Engineer: The target is a cupin from Streptomyces, and the binder is a nanobody.

Target sequence: MYDLNAIAEEHLVAAHADEHGRSANLILRDPPLRQSVIALTAGTSLDEHNTPPAASLQVLRGVVKVTAQSGDTELTMGSLYLLPPERHGLTAVTDAAVLLTAVND

Starting binder: EVQLVESGGGLVQPGGSLTLSCAASGSGFSTLIPAWYRQAPGKKRELVAGILSGGRLVYMDSVKGRFTISRDNAKNSVYLQMNSLRAEDTAVYYCAALRLGDNPKSYWGQGTLVTVSS

In silico complex, binder last:
Amino acid sequence: MYDLNAIAEEHLVAAHADEHGRSANLILRDPPLRQSVIALTAGTSLDEHNTPPAASLQVLRGVVKVTAQSGDTELTMGSLYLLPPERHGLTAVTDAAVLLTAVND
Amino acid sequence: EVQLVESGGGLVQPGGSLTLSCAASGSGFSTLIPAWYRQAPGKKRELVAGILSGGRLVYMDSVKGRFTISRDNAKNSVYLQMNSLRAEDTAVYYCAALRLGDNPKSYWGQGTLVTVSS
């Protein structure tokens, strides 16, 4: 059993030490399922070059923006969002943490 | 608004112990998350230990069981007890105090050098 709120806070504290403002860890793996916690300090961005067949993003803390050519979407705590099948970016509007769920082949 | 001053660093032999202290001045320290970070030569700064919301303690894997973080609210201070020191613990150690969330803020001390050498 995982306490996602505690994990998110831990990774946010770690992200403040990181040169690029991020901290992430794969917390649950049962192939083909993977779930990772990703923490970003305010203003930090990630770009995703590889899009798995299915992925969702749940906001655990703060506010993030999912950026894509089809448009940007702002997500707040508690939001669950199906990631687009295209290349996308993730930007923290505030200190933020998300649960990324991915299904790989 | 908050100033942090570390002390207690120095030279110690492997297997030895040191206690780092961090004294806070200014207002609002009690509402912040205290943490210790370190940066070894040529390495990235990394979180060593922190006292999270609700008093939950966090430690990096390599120091679990050897290091203990604590705070003394009456003295506005945070401590890092370092036992069973190893050469790889050699670094500049920084005290930090963090406000997470919508309006994040971090306060940092100037660092104290810990050298673990035979």

Where do they meet?

Analyst: On a target helix and the loops beside it. Every structure and binding verdict here comes from computation, not experiment. Numbering runs sequentially along each chain rather than by an antibody scheme.

The binder's CDR2 faces the helix's acidic Glu9 and Glu10, while framework Tyr37 and Leu47 meet target Val13. CDR3 reaches from the helix toward target Thr94 and Asp95. Each binder mutant is compared with the parent sequence, meaning the best design so far.

Engineer: True or false: Leu52→Ile, Ser53→Thr and Pro104→Thr would boost affinity.

Analyst: False; predicted affinity goes down, so the parent sequence stays. In CDR2, Leu52 lies against target Glu9, Glu10 and Val13, and Ser53 hydrogen-bonds to that same Glu9. In CDR3, Pro104 rests on target Ala42 and Asp95. The mutant has no reliable pose. Branching near the backbone may crowd CDR2, or losing proline may loosen CDR3.

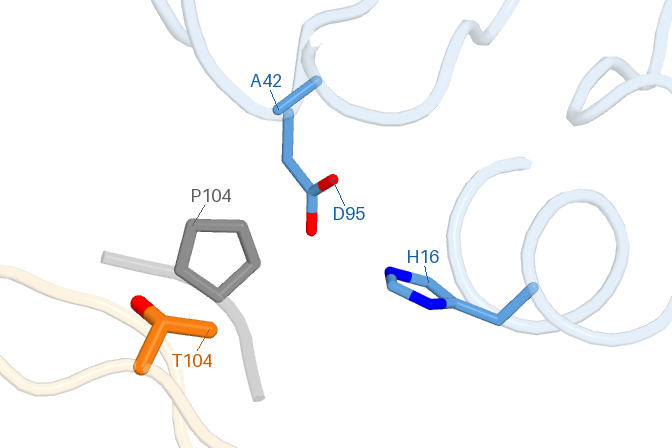
Pro104→Thr overlaid on the parent pose near target His16, Ala42 and Asp95, with the old side chain gray, the new one orange and target residues blue. Throughout, dashed lines are the polar contacts of just the one model drawn; the text counts only contacts that most of the models share.

Engineer: True or false: the mutant with Val58→Asn and Asp102→Ser would outperform the parent sequence.

Analyst: False, the two are predicted to roughly tie, and neither mutation is kept. Asn58 in CDR2 leans on target Glu10 as valine does. Ser102 in CDR3 only grazes target Thr94, where aspartate sits closer, while binder Leu100 settles against target His16. These small shifts may cancel.

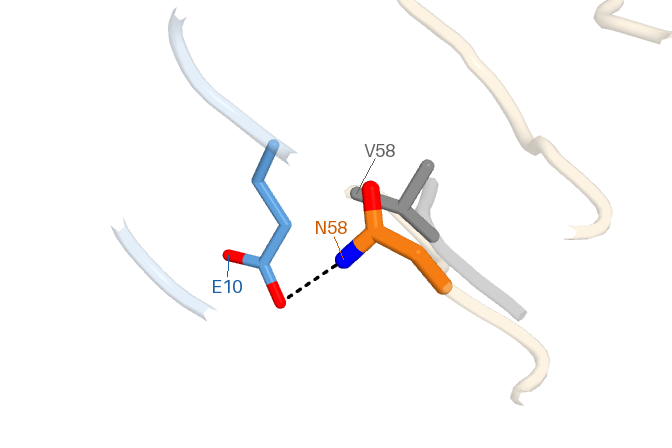
Val58→Asn beside target Glu10.

Engineer: Rate Gly101→Thr with Ser106→Thr, both in CDR3.

Analyst: Harmful, going by the prediction, so both are dropped. Gly101 makes a backbone-to-backbone hydrogen bond with target Asp95, and Ser106 has no stable contact. The mutant cannot be placed confidently. Threonine allows fewer backbone shapes than glycine, which may matter in this version of the loop.

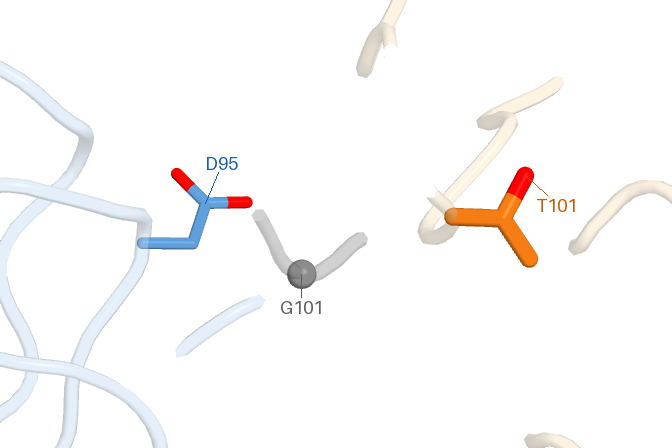
Gly101→Thr overlaid on the parent pose near target Asp95.

Engineer: If Leu100→Phe and Lys105→Val were the only differences, would binding remain the same?

Analyst: No, it is predicted to increase, and this becomes the parent sequence. In CDR3, Leu100 only skims the target, whereas Phe100 packs against target Glu9, Leu12, Val13, His16 and Asp95. Binder Ile33 also reaches target Glu9, and binder Lys44 gains a salt bridge to target Glu19. The broad ring probably fills the surface better. Position 105 has no lasting contact either way, though an indirect contribution is possible.

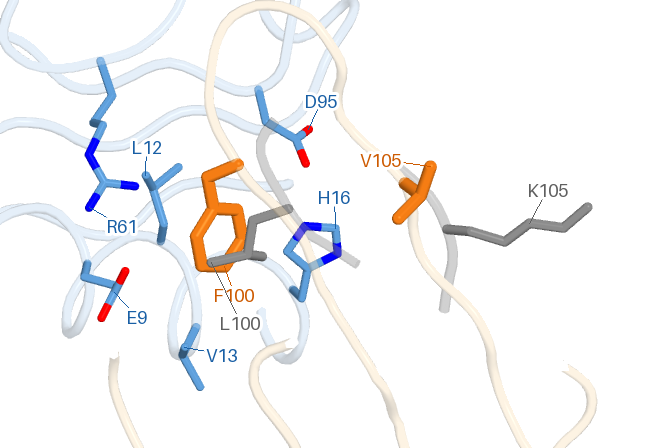
Leu100→Phe and Lys105→Val with target Glu9, Leu12, Val13, His16, Arg61 and Asp95.

Engineer: True or false: Asp102→Gln and Ser106→Thr would raise affinity.

Analyst: False; computed affinity falls, and neither is kept. Asp102 only brushes target Gly62, Val63 and Thr94, as Ser106 does target His16. With no dependable pose for the mutant, such light contacts don't explain the loss.

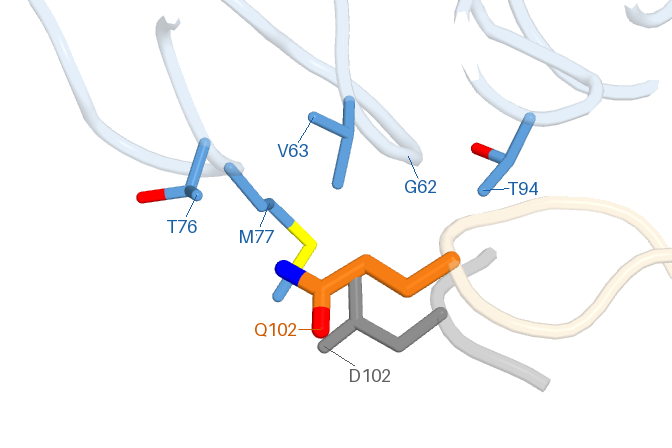
Asp102→Gln overlaid on the parent pose near target Gly62, Val63, Met77 and Thr94.

Engineer: Would Ser53→His with Asp102→Gln outperform the parent sequence?

Analyst: No, it is expected to underperform and is set aside. Ser53 holds target Glu9 through backbone and side-chain hydrogen bonds, and the mutant's contacts are uncertain. Asp102→Gln recurs from the previous mutant, which casts suspicion on removing that charge without isolating it.

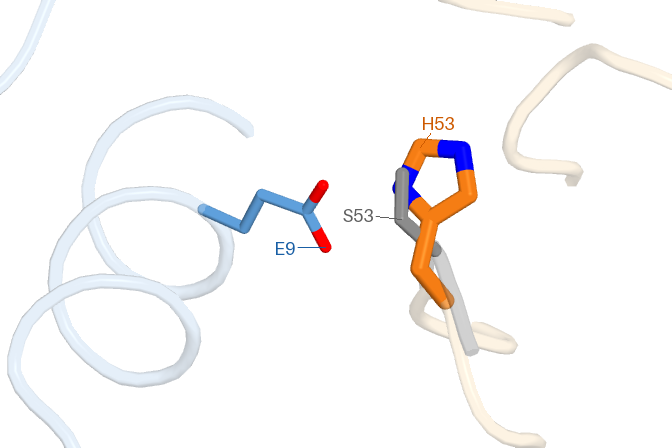
Ser53→His beside target Glu9.

Engineer: Rate Leu52→Phe, Ser53→Gly and Gly101→Ser.

Analyst: Very harmful to predicted binding, so the parent sequence stands. Leu52 fits against target Glu9 and Glu10, and the Gly101 backbone bonds to target Thr94. No convincing pose emerges afterward. Phenylalanine may be too bulky at 52, and glycine at 53 removes the hydroxyl that bonds to target Glu9.

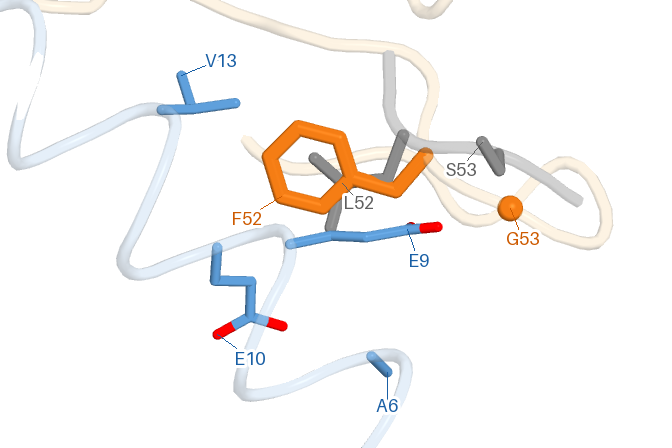
Leu52→Phe and Ser53→Gly with target Ala6, Glu9, Glu10 and Val13.

Engineer: With only Val58→Tyr and Gly101→Leu, would binding stay level?

Analyst: No, modelled binding drops sharply, and both are discarded. Val58 rests on target Glu10, and Gly101 comes close enough to target Thr94 for a backbone bond. Both replacements are much larger, so crowding is plausible, but there is no trustworthy pose to confirm it.

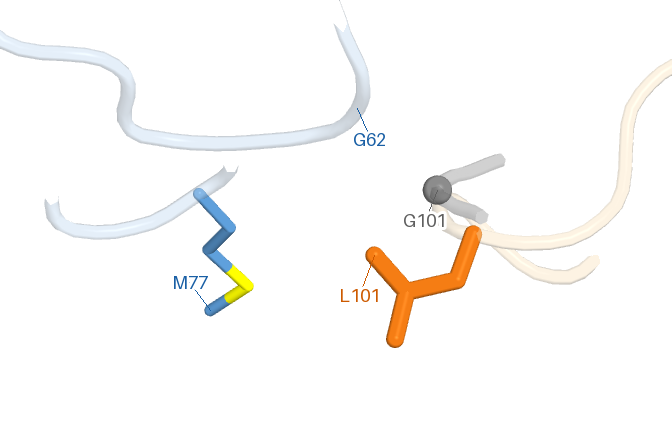
Gly101→Leu near target Gly62 and Met77.

Engineer: True or false: Arg56→Asn and Phe100→Arg would boost affinity.

Analyst: False; predicted affinity falls steeply, and neither carries forward. Arg56 in CDR2 merely grazes target Ala6, while Phe100 covers the patch around target Leu12 and Val13. The mutant's placement is unresolved, but putting a charge on that nonpolar patch seems the likelier problem.

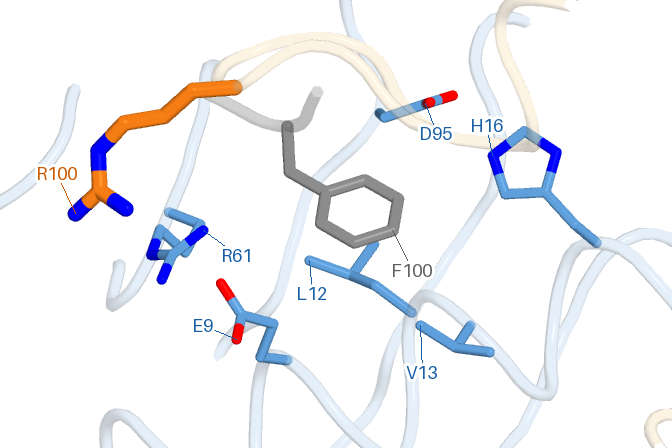
Phe100→Arg overlaid on the parent pose near target Leu12, Val13, Arg61 and Asp95.

Engineer: True or false: Leu52→Tyr with Phe100→Asp would beat the parent sequence.

Analyst: False, it is predicted to fall far behind and is dropped. Its pose is uncertain. Aspartate gives up the ring's packing and brings negative charge near target Glu9 and Asp95, which may repel it. Tyrosine may also overfill leucine's place against target Glu9 and Glu10.

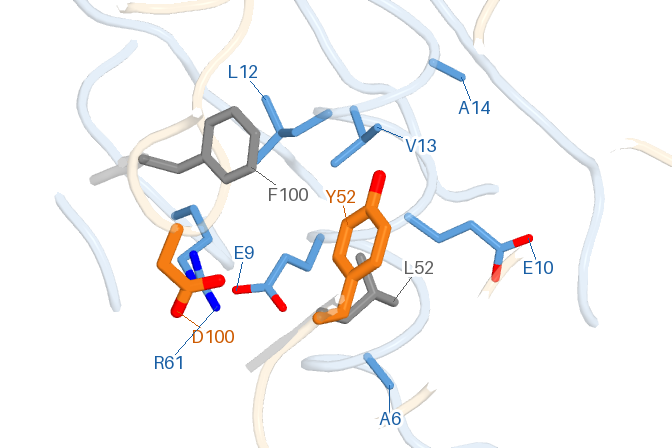
Phe100→Asp and Leu52→Tyr overlaid on the parent pose near target Glu9, Glu10, Leu12 and Val13.

Engineer: Rate Pro34→Val, Ser53→His and Gly101→Thr.

Analyst: Beneficial, by the prediction, and all three enter the parent sequence. His53 keeps serine's hydrogen bonds to target Glu9 and adds packing against it. Thr101 loses the bond to target Thr94 and just brushes target Gly62. Position 34 in CDR1 has no steady contact before or after.

Elsewhere, the Phe100 backbone bonds to target Arg61, Leu52 meets target Val13, and framework Trp108 meets target His16. The Lys44 salt bridge goes, as does packing by binder Leu98 on target His16 and by Phe100 on target Glu9. His53 and Thr101 each appear in earlier losing mutants, so context seems to matter, perhaps through Val34.

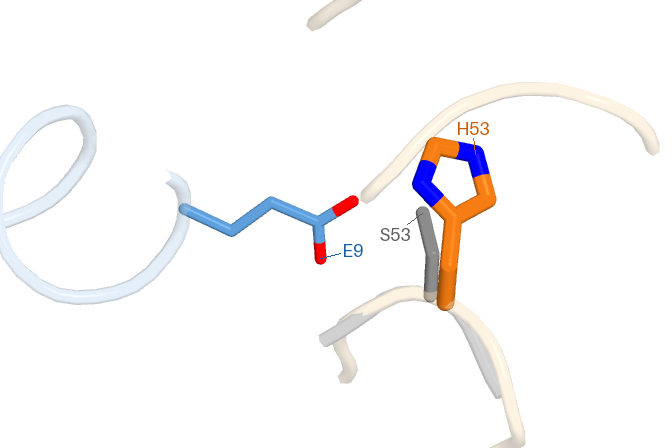
Ser53→His with target Glu9.

Engineer: If Asp102→Gln and Ser106→Thr were the only differences from this parent sequence, would binding hold steady?

Analyst: No, it is expected to decrease greatly, so neither is adopted. Asp102 now lightly touches target Gly62 and Met77, and Ser106 has no persistent partner. The mutant lacks a reliable pose, and the contacts again leave the loss unexplained.

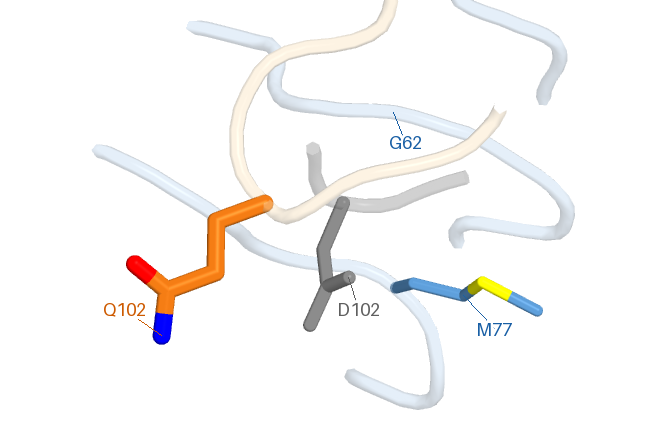
Asp102→Gln overlaid on the parent pose near target Gly62 and Met77.

Engineer: True or false: His53→Thr and Asp102→Leu would improve affinity.

Analyst: False; computed affinity goes down, and the parent sequence stays. Thr53 preserves the hydrogen bonds to target Glu9 but lacks histidine's packing. Leu102 skims target Gly62 and Met77 as aspartate does. Phe100 regains target Glu9 but loses its backbone bond to target Arg61. Either lost interaction could contribute.

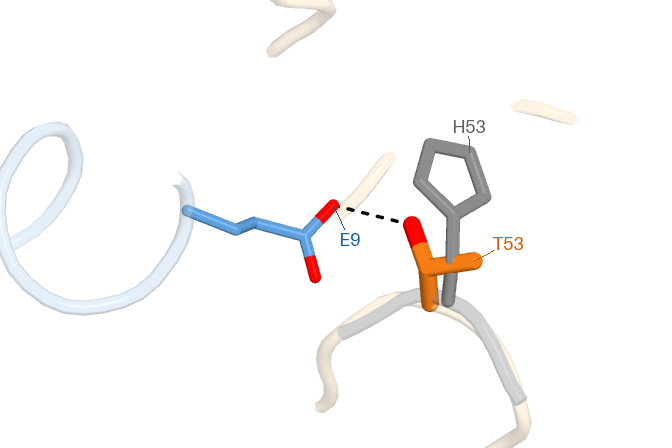
His53→Thr beside target Glu9.

Engineer: Would His53→Asp with Phe100→Glu outperform the parent sequence?

Analyst: No, it is predicted to underperform badly and is rejected. His53 bonds to target Glu9, and Phe100 lies against target Leu12, Val13, His16, Arg61 and Asp95. The mutant finds no clear placement. Adding acids beside the target's own probably causes repulsion, on top of losing both rings.

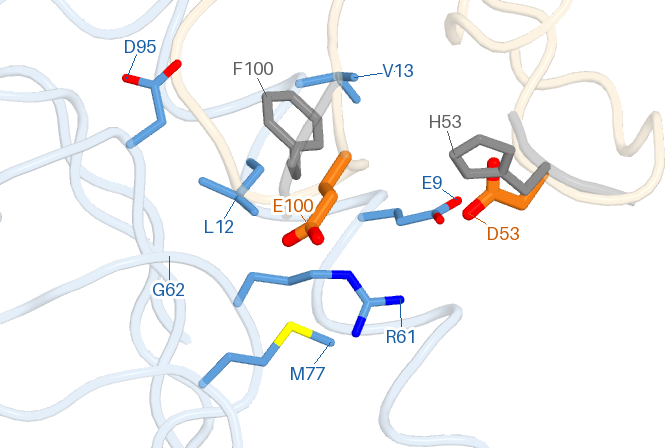
Phe100→Glu and His53→Asp overlaid on the parent pose near target Glu9, Leu12, Arg61 and Asp95.

Engineer: Rate Val58→Ser with Ser106→Thr.

Analyst: Strongly beneficial to predicted binding, and this becomes the parent sequence. Where Ser106 has no steady contact, Thr106 hydrogen-bonds to target His16 and Asp95 and packs against that histidine. Its extra methyl may help orient the hydroxyl. Ser58 gives up valine's contact with target Glu10.

Binder Leu98 gains packing on target Leu12 and Val13, Phe100 trades target Val13 for Ala8, and Leu52 leaves target Glu9 and Val13. Thr106 offers the visible explanation, but it also appears in three losing mutants, so Ser58 or the surrounding sequence may share the credit.

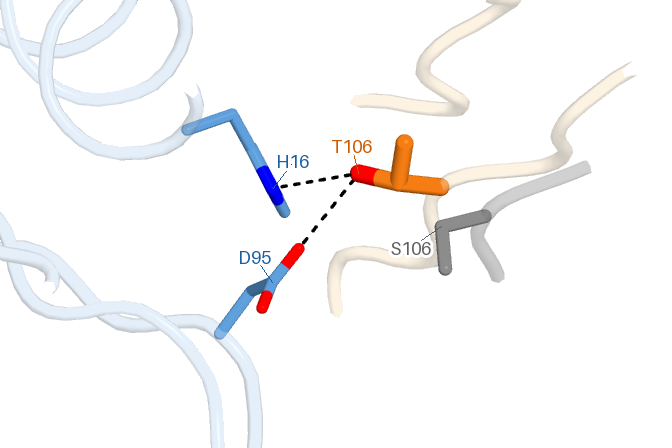
Ser106→Thr with target His16 and Asp95.

Engineer: Would binding remain the same with His53→Ser, Phe100→Leu and Thr106→Ser?

Analyst: No, modelled binding decreases sharply, and these reversions are dropped. They shrink the side chains that pack on target Glu9 from position 53, on target Ala8, Glu9, Leu12 and Arg61 from 100, and on target His16 from 106. No firm pose remains, suggesting that this packing matters collectively.

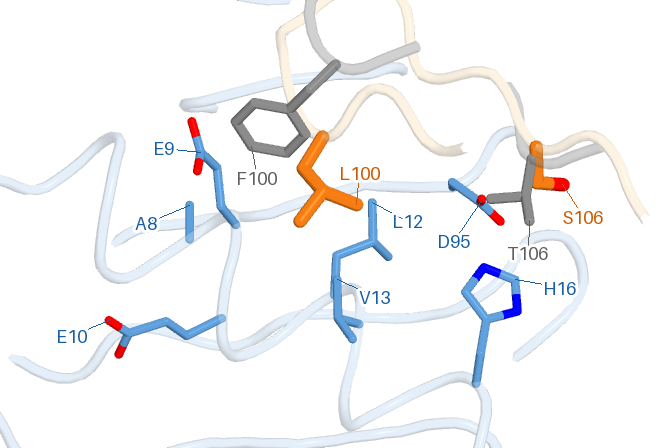
Phe100→Leu and Thr106→Ser overlaid on the parent pose near target Ala8, Leu12, His16 and Asp95.

Engineer: True or false: Leu52→Ile and Val105→Ile would boost affinity.

Analyst: False; predicted affinity declines, so neither is kept. Ile52 still meets target Glu10, and Ile105 loses valine's faint touch on target Asp95. His53 shifts toward target Asp3 and Ala6, losing its side-chain bond to target Glu9. Binder Arg56 loses its salt bridge to that glutamate and its packing on target Ala6. Altered branching at 52 may be displacing its CDR2 neighbors.

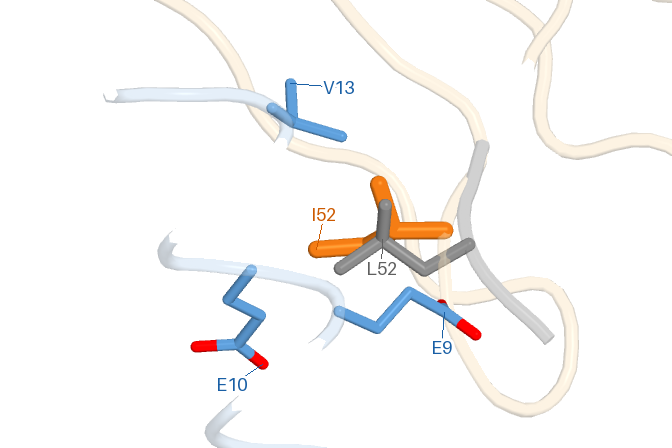
Leu52→Ile with target Glu9, Glu10 and Val13.

Engineer: True or false: Ile33→Thr with Leu98→Trp would outperform the parent sequence.

Analyst: False, it is computed to do far worse and is discarded. In CDR1, Thr33 replaces packing on target Glu9 with a hydrogen bond, while His53 loses one to the same residue, perhaps through competition. In CDR3, Trp98 keeps target Val13 but loses target Leu12, so the large ring may fit poorly.

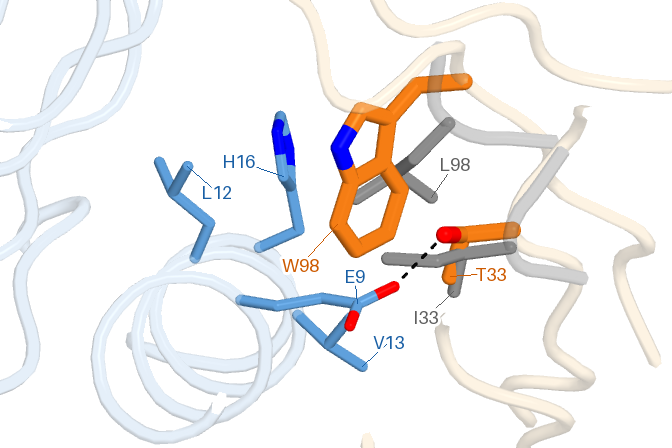
Leu98→Trp and Ile33→Thr with target Glu9, Leu12, Val13 and His16.

Engineer: Rate Phe100→Thr with Asn103→Glu.

Analyst: Very harmful, the prediction says, and the parent sequence stands. Phe100 spans target Ala8, Glu9, Leu12 and Arg61, while Asn103 in CDR3 only grazes target Gly62, Val63 and Thr94. The new contacts are unresolved. Threonine is probably too small to replace the ring, though the added charge may also hurt.

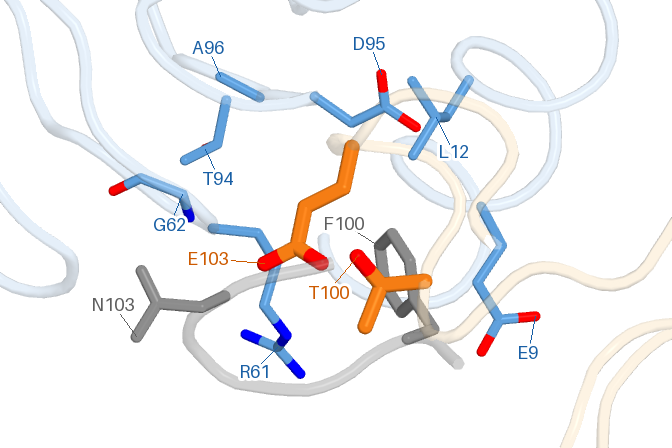
Phe100→Thr and Asn103→Glu overlaid on the parent pose near target Glu9, Leu12, Arg61, Gly62 and Thr94.

Engineer: Which design comes out best?

Analyst: The one carrying Pro34→Val, Ser53→His, Val58→Ser, Leu100→Phe, Gly101→Thr, Lys105→Val and Ser106→Thr. It is predicted to bind far better than the start, with a confidently modelled interface.

Final binder: EVQLVESGGGLVQPGGSLTLSCAASGSGFSTLIVAWYRQAPGKKRELVAGILHGGRLSYMDSVKGRFTISRDNAKNSVYLQMNSLRAEDTAVYYCAALRFTDNPVTYWGQGTLVTVSS

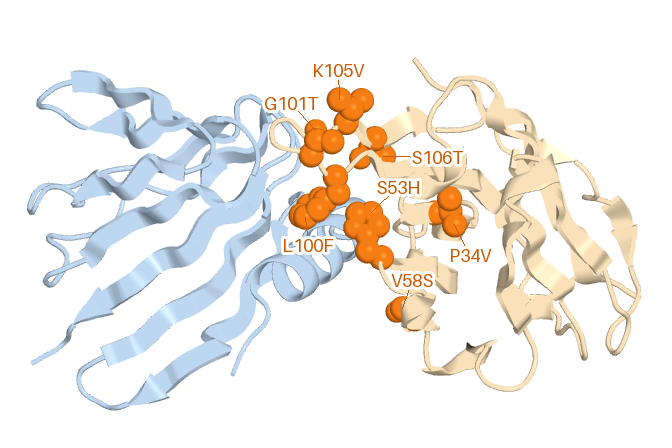
The final complex, with the target pale blue, the binder pale orange and side chains that differ from the start as orange spheres.

Engineer: So what does this target want from a binder?

Analyst: Around target Glu9 and Glu10, the predictions favor hydrogen-bond donors and positive charge backed by aliphatic packing: binder His53 and Arg56, with Ile33 and Leu52. Around target Leu12 and Val13, they favor nonpolar cover, with an aromatic ring at binder position 100, leucine at 98, and framework Tyr37 and Leu47. Binder Thr106 supplies a small hydroxyl side chain linking target His16 and Asp95, with Trp108 and Pro104 packing alongside. The backbones of binder Thr101 and Asp102 bond to target Arg61 and Gly62.

Because the mutations come in groups, rules for single positions remain inferences. With that caution, the predictions favor keeping Asp102 and avoiding small or charged residues at 100, an acid at 53, aromatic or beta-branched residues at 52, and extra bulk at 98.